Nanobody variants against an AraC effector-binding domain

A helical tyrosine, with leucines from the nanobody's CDR1 and CDR3 gathered against it, was the landmark of this site. It belonged to the target, an AraC effector-binding domain-containing protein from Bacillota.

Target sequence: MKFKVETLPNYRLAYVRRVGPYGSANIEVMEKLKKWAREKNLSSIILAIQQDNPETTLPEDCRFDACIVISEDYQIDNSICEGELAGGKYLAYEVKHTAEDIQEAYANIFIDLQMNGYQIDNKPILERYTEEMVNNHYCEICVPIKA

Starting nanobody (VHH, 121 residues): QLQLVESGGGLVQAGGSMRLSCAASGTSFFLYMGWHRQAPGKQRELVARIDFGNTEYDDSVKGRFTISRDNTKNTVYLQMNSLKVEDTAVYYCAALVLLWYEGVSALAAYWGQGTQVTVSS

Computed backbone of the complex, before any changes:
């Protein structure tokens, strides 16, 4: 499975948040964000972010963010939350958007980190979607790495 | 529903050995499985972890403890040798699981109820 090293810039985000156990409820959060983006006629990078480490955070305290990248000049109102993602280095895995290929990507991440001498950073893994990716039935898994 | 069931704990003399087992019931994709422990008055700490070919150990147990995984049974083992009184703790099995729901993934952690290991002098 191929990956690339990418340095992401700081992003300004509009987002929808759910607090509670990660799982099937993430679907509703993503649909709310996509609906909001359509109503605002926005086409931009979408990020699915589990903000809290499930190994160290009680399930009822876990925050899932469905995010869309907005420009510095975008005039945001109170219909959605505003936030940011700090930039940094990531391994980006291009993945066919299926259960099997996503599973394979996560399995290969640990092998690839060790084999290439990368260290995972203490920040969330990102699932990234652009219009092109959606149209071609793929997504990216972005794994934060230390500089 | 995923459940993690530990077994193998108990009382052992210092210098002895003990093997813990953790069986995962249910169908899931595991990114890793491992063991944590919590001694009275202390925070829960990682003991050992195993993923797709890599192991990680806390420095205090290196060379004494060995983690292994039976790929056919979704079972992880912790072989504990040369046990010390300081190893006395509740040992928890943990797993990080990838869940898939109609085009949406989620990473979730699951924990066992814990098994007591007591090392007497």
């Amino acid at each position: 499975m191929k990956f690339k090293v990418e340095t992401l810039p700081n992003y300004r985000l509009a987002y929808v948040r759910r607090v509670g156990p990660y799982g099937s409820a993430n679907i509703e959060v993503m649909e709310k964000l996509k609906k909001w983006a359509r109503e605002k006629n926005l086409s931009s990078i979408i990020l699915a972010i589990q903000q809290d480490n499930p190994e160290t955070t009680l399930p009822e305290d876990c925050r899932f963010d469905a995010c869309i990248v907005i420009s510095e000049d975008y005039q945001i109102d109170n219909s959605i939350c505003e936030g940011e993602l700090a930039g940094g280095k990531y391994l980006a895995y291009e993945v066919k958007h299926t259960a099997e290929d996503i599973q394979e990507a996560y399995a290969n991440i640990f092998i690839d980190l060790q084999m290439n001498g990368y260290q995972i950073d203490n920040k969330p893994i990102l699932e990234r979607y652009t219009e092109e990716m959606v149209n071609n039935h793929y997504c990216e898994i972005c794994v934060p790495i230390k500089a | 529903q995923l459940q993690l069931v530990e077994s193998g704990g108990g009382l052992v003399q210092a210098g002895g050995s003990m093997r813990l087992s953790c069986a995962a019931s249910g169908t899931s994709f595991f990114l890793y499985m491992g063991w944590h422990r919590q001694a009275p008055g202390k925070q829960r700490e990682l003991v050992a972890r195993i993923d797709f070919g890599n192991t990680e150990y806390d420095d205090s147990v290196k060379g004494r403890f060995t983690i292994s995984r039976d790929n056919t049974k979704n079972t992880v083992y912790l072989q504990m040798n040369s046990l010390k009184v300081e190893d006395t703790a509740v040992y928890y099995c943990a797993a990080l699981v990838l869940l898939w729901y109609e085009g949406v993934s989620a990473l979730a952690a699951y924990w066992g109820q814990g098994t007591q290991v007591t090392v007497s002098s």

All the complexes were modelled, and the outcomes were predicted from them rather than measured. Numbering runs sequentially along each chain, without an antibody scheme.

At the start, the binder's long CDR3 reached from target Tyr22 and Ile27 across to His97 and the landmark Tyr106. CDR2 lay along the helix around target Phe110, while binder Tyr32 in CDR1 hydrogen-bonded to target Glu55. Each mutant was made from the best design so far, the incumbent, and compared with it.

The first mutant combined Tyr101His and Ser105Arg, and its predicted interaction was far weaker than the incumbent's. Binder Tyr101 had rested against target Gly23 and Ser24, and binder Ser105 had hydrogen-bonded to target Glu127. The mutant could not be placed reliably, so there were no new contacts to read. Arginine near a glutamate looks attractive, but it may not fit where a serine did. The pair alone could not show which edit was responsible.

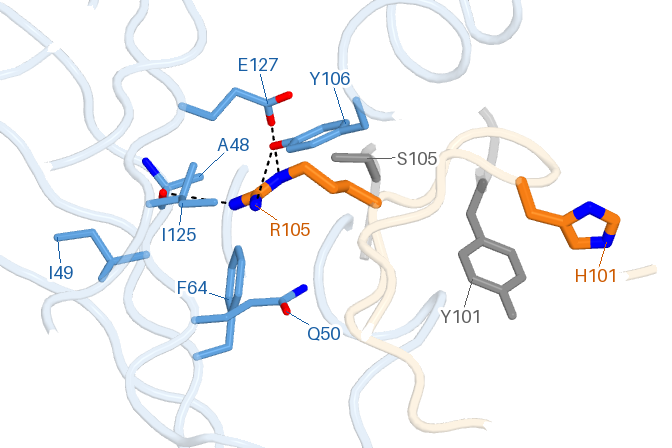
Ser105Arg and Tyr101His, with old side chains in gray, new ones in orange, and target residues including Gln50, Tyr106, Ile125 and Glu127 in blue. Dashes in these pictures mark polar contacts in a single prediction; the text counts only contacts that most of the models share.

As for Ala106Tyr, the nanobody was predicted to bind far worse. The CDR3 alanine had sat against target Tyr22, and no trustworthy complex emerged with the replacement. The likely reading is that this part of the loop lay too close to the target to exchange a methyl group for a phenol ring.

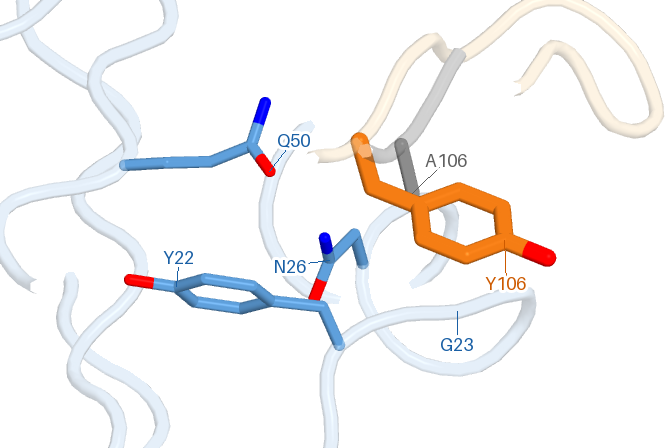
Ala106Tyr with target Tyr22, Gly23, Asn26 and Gln50.

With Leu99Ile, computed affinity fell far below the incumbent's. Binder Leu99 had only grazed target Tyr22, and the mutant had no dependable placement, so the contacts did not explain the loss. Isoleucine branches closer to the backbone than leucine, and it may have disturbed the shape of CDR3.

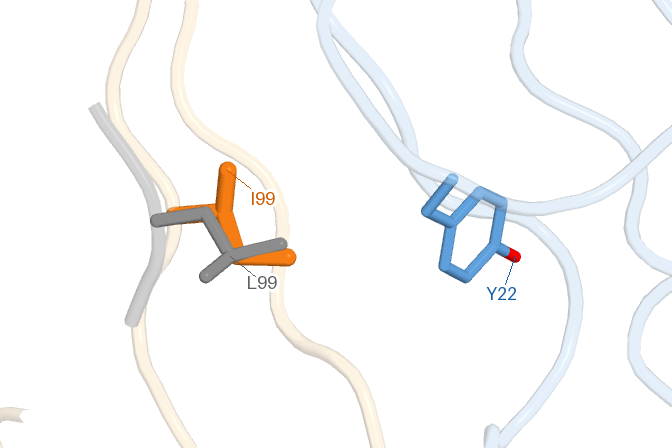
Leu99Ile beside target Tyr22.

Relative to the incumbent, Phe52Arg made the predicted interaction stronger. The CDR2 phenylalanine had leaned on target Ala107 and Ile111. Arginine still reached Ile111 and added a salt bridge to target Glu104 and a hydrogen bond to target Asn108, although binder Leu31 lost touch with target Phe110. An aliphatic stem with a charged tip apparently suited a helix face where hydrophobic and acidic residues lay close together. The edit was carried forward.

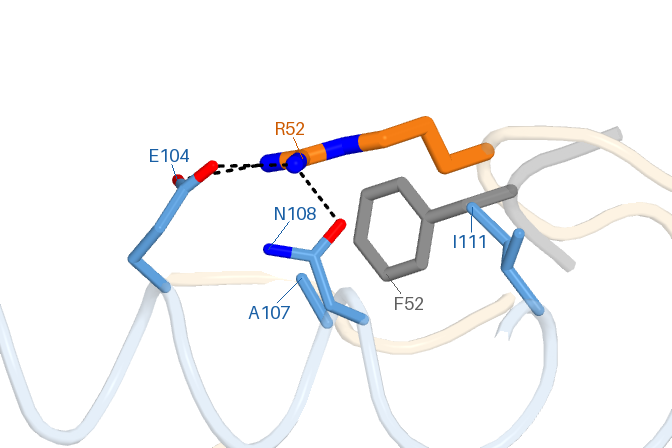
Phe52Arg with target Glu104, Ala107, Asn108 and Ile111.

After Leu31Tyr, the nanobody ended up binding worse in the prediction. The CDR1 leucine had touched target Tyr106 and Ala107, whereas tyrosine kept only Tyr106. Binder Leu96 and Trp111 came against target Glu55, evidently without compensating. The larger ring seemed not to seat well in this background, and the incumbent stood.

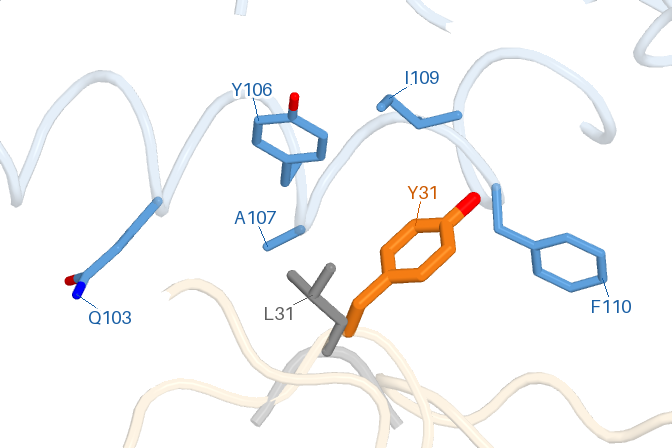
Leu31Tyr among target Gln103, Tyr106, Ala107, Ile109 and Phe110.

Ser105Gly left predicted affinity greatly diminished. The serine's hydrogen bond to target Glu127 was gone, and glycine merely brushed target Asn26, Gln50 and Glu127. Removing the hydroxyl probably deprived the carboxylate of a partner, and glycine may also have loosened the loop. Taken with the earlier arginine mutant, this suggested a position suited to a small hydrogen-bond donor.

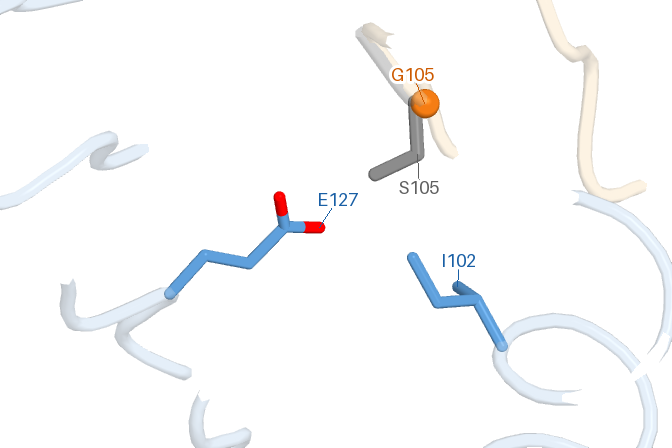
Ser105Gly with target Ile102 and Glu127.

Against the incumbent, Asp51Ser strengthened the modelled interaction. The CDR2 aspartate had hardly reached target Phe110, and serine made no lasting contact at all, so no new interaction accounted for the gain. Perhaps it helped to remove a charge that was costly to shield from water beside a hydrophobic ring. The new incumbent carried Ser51 alongside Arg52.

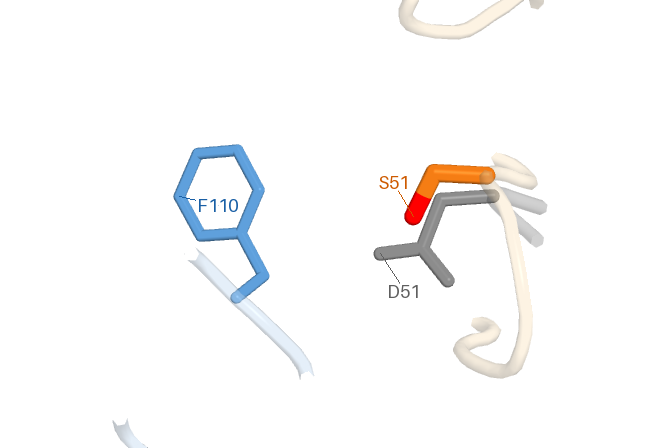
Asp51Ser near target Phe110.

As for Tyr101His on its own, the nanobody was expected to bind about as well as before. Tyrosine had covered target Gly23, Ser24 and Ile27, and histidine kept Ser24 and Ile27, so a smaller ring seemed sufficient. The edit was not kept. It did point to Ser105Arg as the likelier cause of the first mutant's loss, though the background had changed since then.

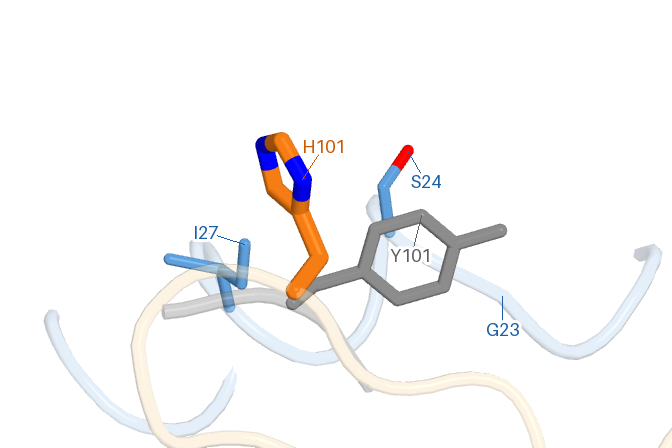
Tyr101His with target Gly23, Ser24 and Ile27.

With Leu96Phe, computed affinity stayed about level with the incumbent's. Binder Leu96 had lain against target Glu55, and phenylalanine extended that contact to target Pro54. Further along CDR3, binder Val104 let go of target Met30. The gain and loss may have cancelled, and leucine stayed.

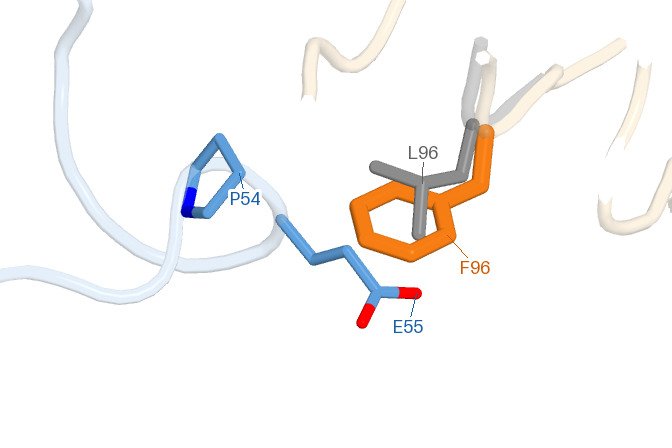
Leu96Phe beside target Pro54 and Glu55.

Arg52Trp and Tyr101Leu together made the predicted interaction weaker. Tryptophan lay on target Phe110, giving up the arginine's salt bridge to target Glu104 and its contact with Ile111. Leucine held only target Gly23 of the patch that tyrosine had covered. The whole binder shifted, bringing its Phe29 onto target Tyr106 and its Leu31 onto target Phe110. Meanwhile binder Leu98 left target Ile102 and Gln103, and binder Gly103 lost its backbone hydrogen bond to target His97. CDR1 seemed to gain at the expense of CDR3, but the cost could not be assigned to either edit.

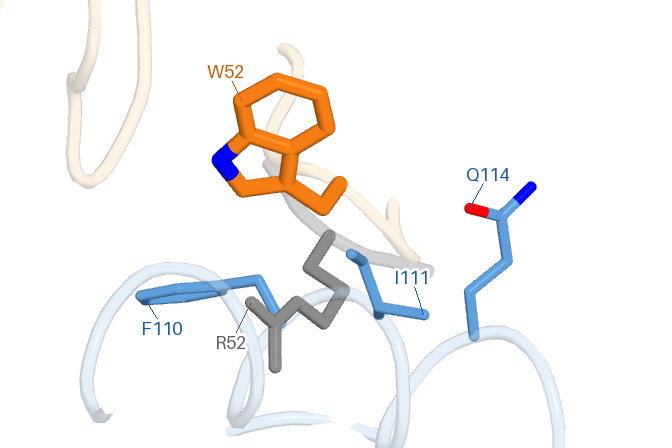
Arg52Trp with target Phe110, Ile111 and Gln114, the old binder laid onto the new pose.

With Arg49Leu, the nanobody was predicted to bind worse. Arg49 in CDR2 had formed a salt bridge with target Glu55, and leucine found no steady partner. Other contacts lapsed too: binder Arg52 with target Ile111, binder Val104 with target Met30, and binder Ala106 with target Gly23. The charge pair may therefore have helped to seat both loops.

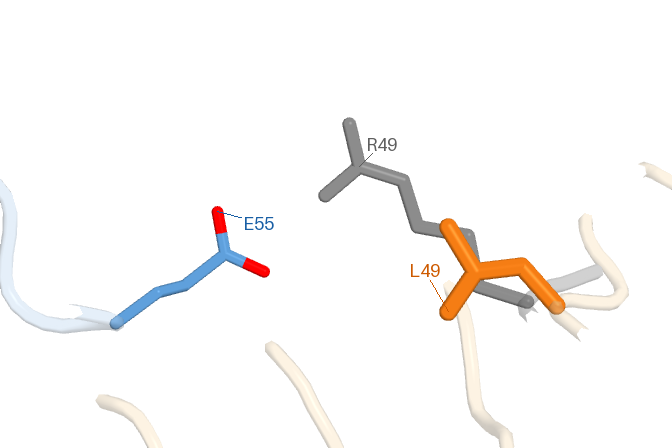
Arg49Leu near target Glu55.

For Arg49Tyr, modelled affinity was lower than the incumbent's. The bridge to target Glu55 disappeared, and tyrosine made no persistent contact with the target. Binder Arg52 and Val104 again lost target Ile111 and Met30, respectively. A large side chain with a polar tip was apparently no substitute for a positive charge.

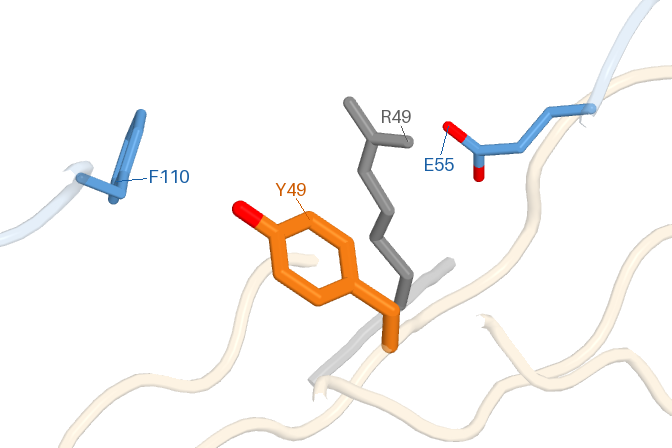
Arg49Tyr with target Glu55 and Phe110.

Relative to the incumbent, Arg49Asp made the computed interaction far weaker. No reliable complex was obtained, but the edit put an acid where the partner of target Glu55 had been. Repulsion would plausibly explain why reversing the charge cost more than either neutral replacement. The binder kept Arg49.

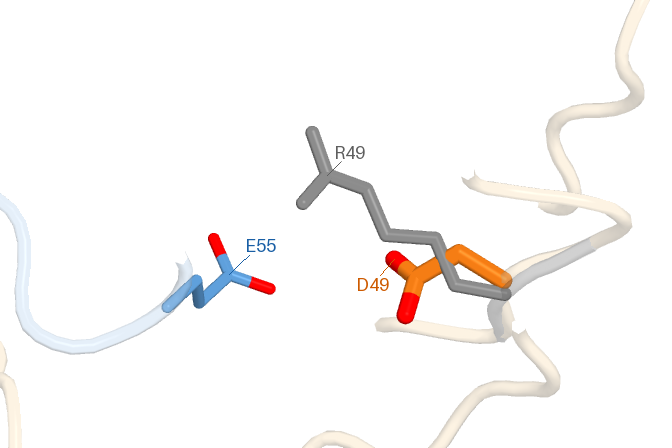
Arg49Asp near target Glu55, the variant laid onto the earlier design's pose.

As for Leu31Tyr paired with Ala108Ile, the nanobody was predicted to bind better. Binder Leu31 had by then touched only target Tyr106, whereas tyrosine spread across Tyr106, Ile109 and Phe110. Binder Ala108 had skimmed target Tyr22 and Pro54, and isoleucine settled against Tyr22. The binder's framework also joined in, with His36 hydrogen-bonding to target Glu55 and both His36 and Trp111 lying against it. In exchange, binder Arg52 lost target Ile111, and binder Leu107 lost target Tyr106.

Both edits were carried forward. Since Leu31Tyr alone had been unfavorable, it is tempting to credit the isoleucine. However, Ala108Ile was never tried alone, Ser51 had arrived in between, and the tyrosine now made different contacts, so the gain could only be attributed to the pair.

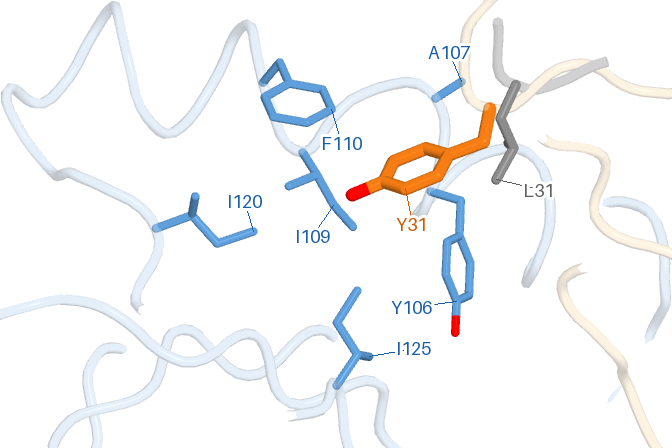
Leu31Tyr among target Tyr106, Ala107, Ile109, Phe110, Ile120 and Ile125.

With Tyr31Phe and Gly53Leu, predicted affinity dropped far below that of the new incumbent. Phenylalanine retained target Tyr106, Ile109 and Phe110, and leucine pressed on target Ile111, where glycine had only skirted Ile111 and Gln114. Binder Leu96 gained target Pro54, but binder His36 lost its hold on target Glu55. The local packing gave little hint of so large a loss. The missing hydroxyl, strain from replacing a CDR2 glycine, or both could have been responsible.

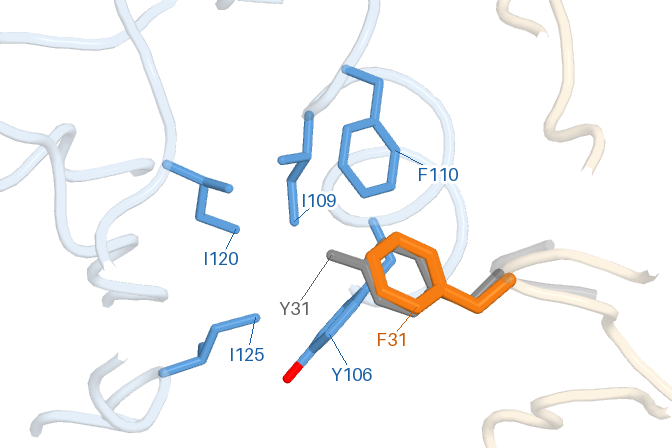
Tyr31Phe among target Tyr106, Ile109, Phe110, Ile120 and Ile125.

Ser51Asp combined with Tyr101Asp made the modelled interaction far weaker. Binder Asp51 lay against target Phe110, which serine had scarcely reached. Binder Asp101 hydrogen-bonded to target Ser24 and kept Ile27 but lost Gly23. Binder Leu107 and Ala109 picked up target Tyr106 and Glu55, respectively, while binder Phe29 left target Ala107 and binder His36 left Glu55. Each edit placed a carboxylate against a hydrophobic side chain, which was probably costly. That fitted the earlier benefit of Asp51Ser, although the share of each edit remained unknown.

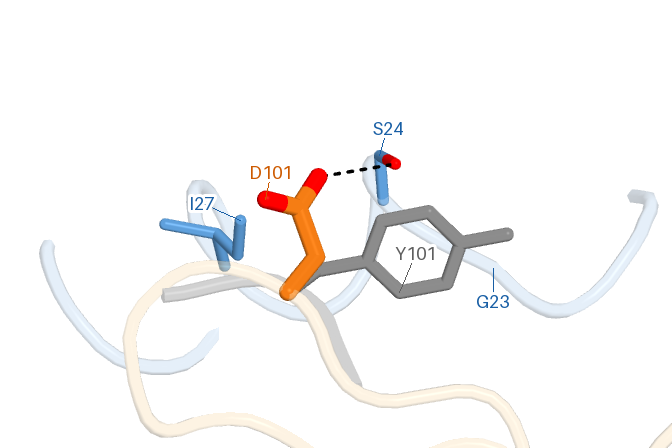
Tyr101Asp with target Gly23, Ser24 and Ile27.

After Arg52Tyr, the nanobody was expected to bind far worse. Tyrosine kept the arginine's contact with target Ala107 and added Ile111, but the salt bridge to target Glu104 was gone. Binder Tyr31 also lost target Ile109 and binder His36 lost target Glu55, while binder Leu96 gained target Pro54. Every comparison of an aromatic residue with arginine here favored arginine, which suggested that the charge pair mattered more than ring packing.

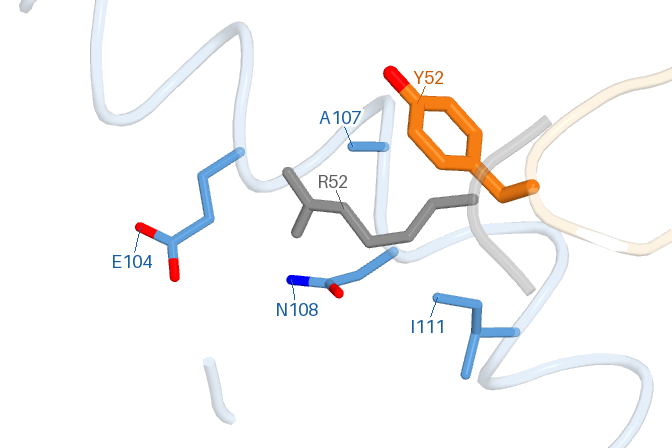
Arg52Tyr with target Glu104, Ala107, Asn108 and Ile111.

The best design overall carried Leu31Tyr, Asp51Ser, Phe52Arg and Ala108Ile. It was predicted to bind far better than the start, and its interface was modelled with confidence.

Final sequence: QLQLVESGGGLVQAGGSMRLSCAASGTSFFYYMGWHRQAPGKQRELVARISRGNTEYDDSVKGRFTISRDNTKNTVYLQMNSLKVEDTAVYYCAALVLLWYEGVSALIAYWGQGTQVTVSS

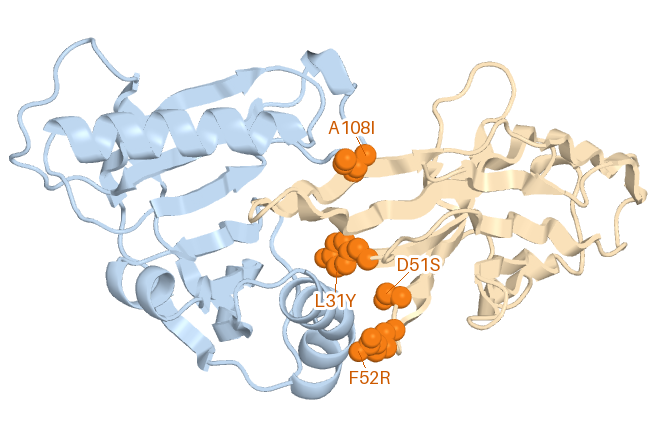
The whole final complex, with the target in pale blue, the binder in pale orange, and side chains that differ from the start as orange spheres.

The predictions favored a binder that gave this target's glutamates suitable partners: Arg52 for target Glu104, Ser105 for target Glu127, and Tyr32 and His36 for target Glu55. Binder Arg49, which bridged to Glu55 in an earlier incumbent, was preferred to every replacement tried. Along the helix bearing target Tyr106 and Phe110, the interface rested on aromatic and aliphatic side chains, notably binder Phe29, Tyr31 and Leu98, with a small neutral residue preferred at binder position 51. Tyr31 was favored only in company with binder Ile108, which lay on target Tyr22.

In the binder's CDR3, the predictions favored keeping Leu99 and the small Ala106, and accepted tyrosine or histidine at 101 and leucine or phenylalanine at 96. Binder Trp100 lay along target His97 to Ala99 and Ile102 but was never varied. The binder changes they disfavored were bulk at 106 and probably 105, loss of the hydroxyl at 105, aromatics at 52, Tyr31Phe together with Gly53Leu, and acids at 49, 51 and possibly 101.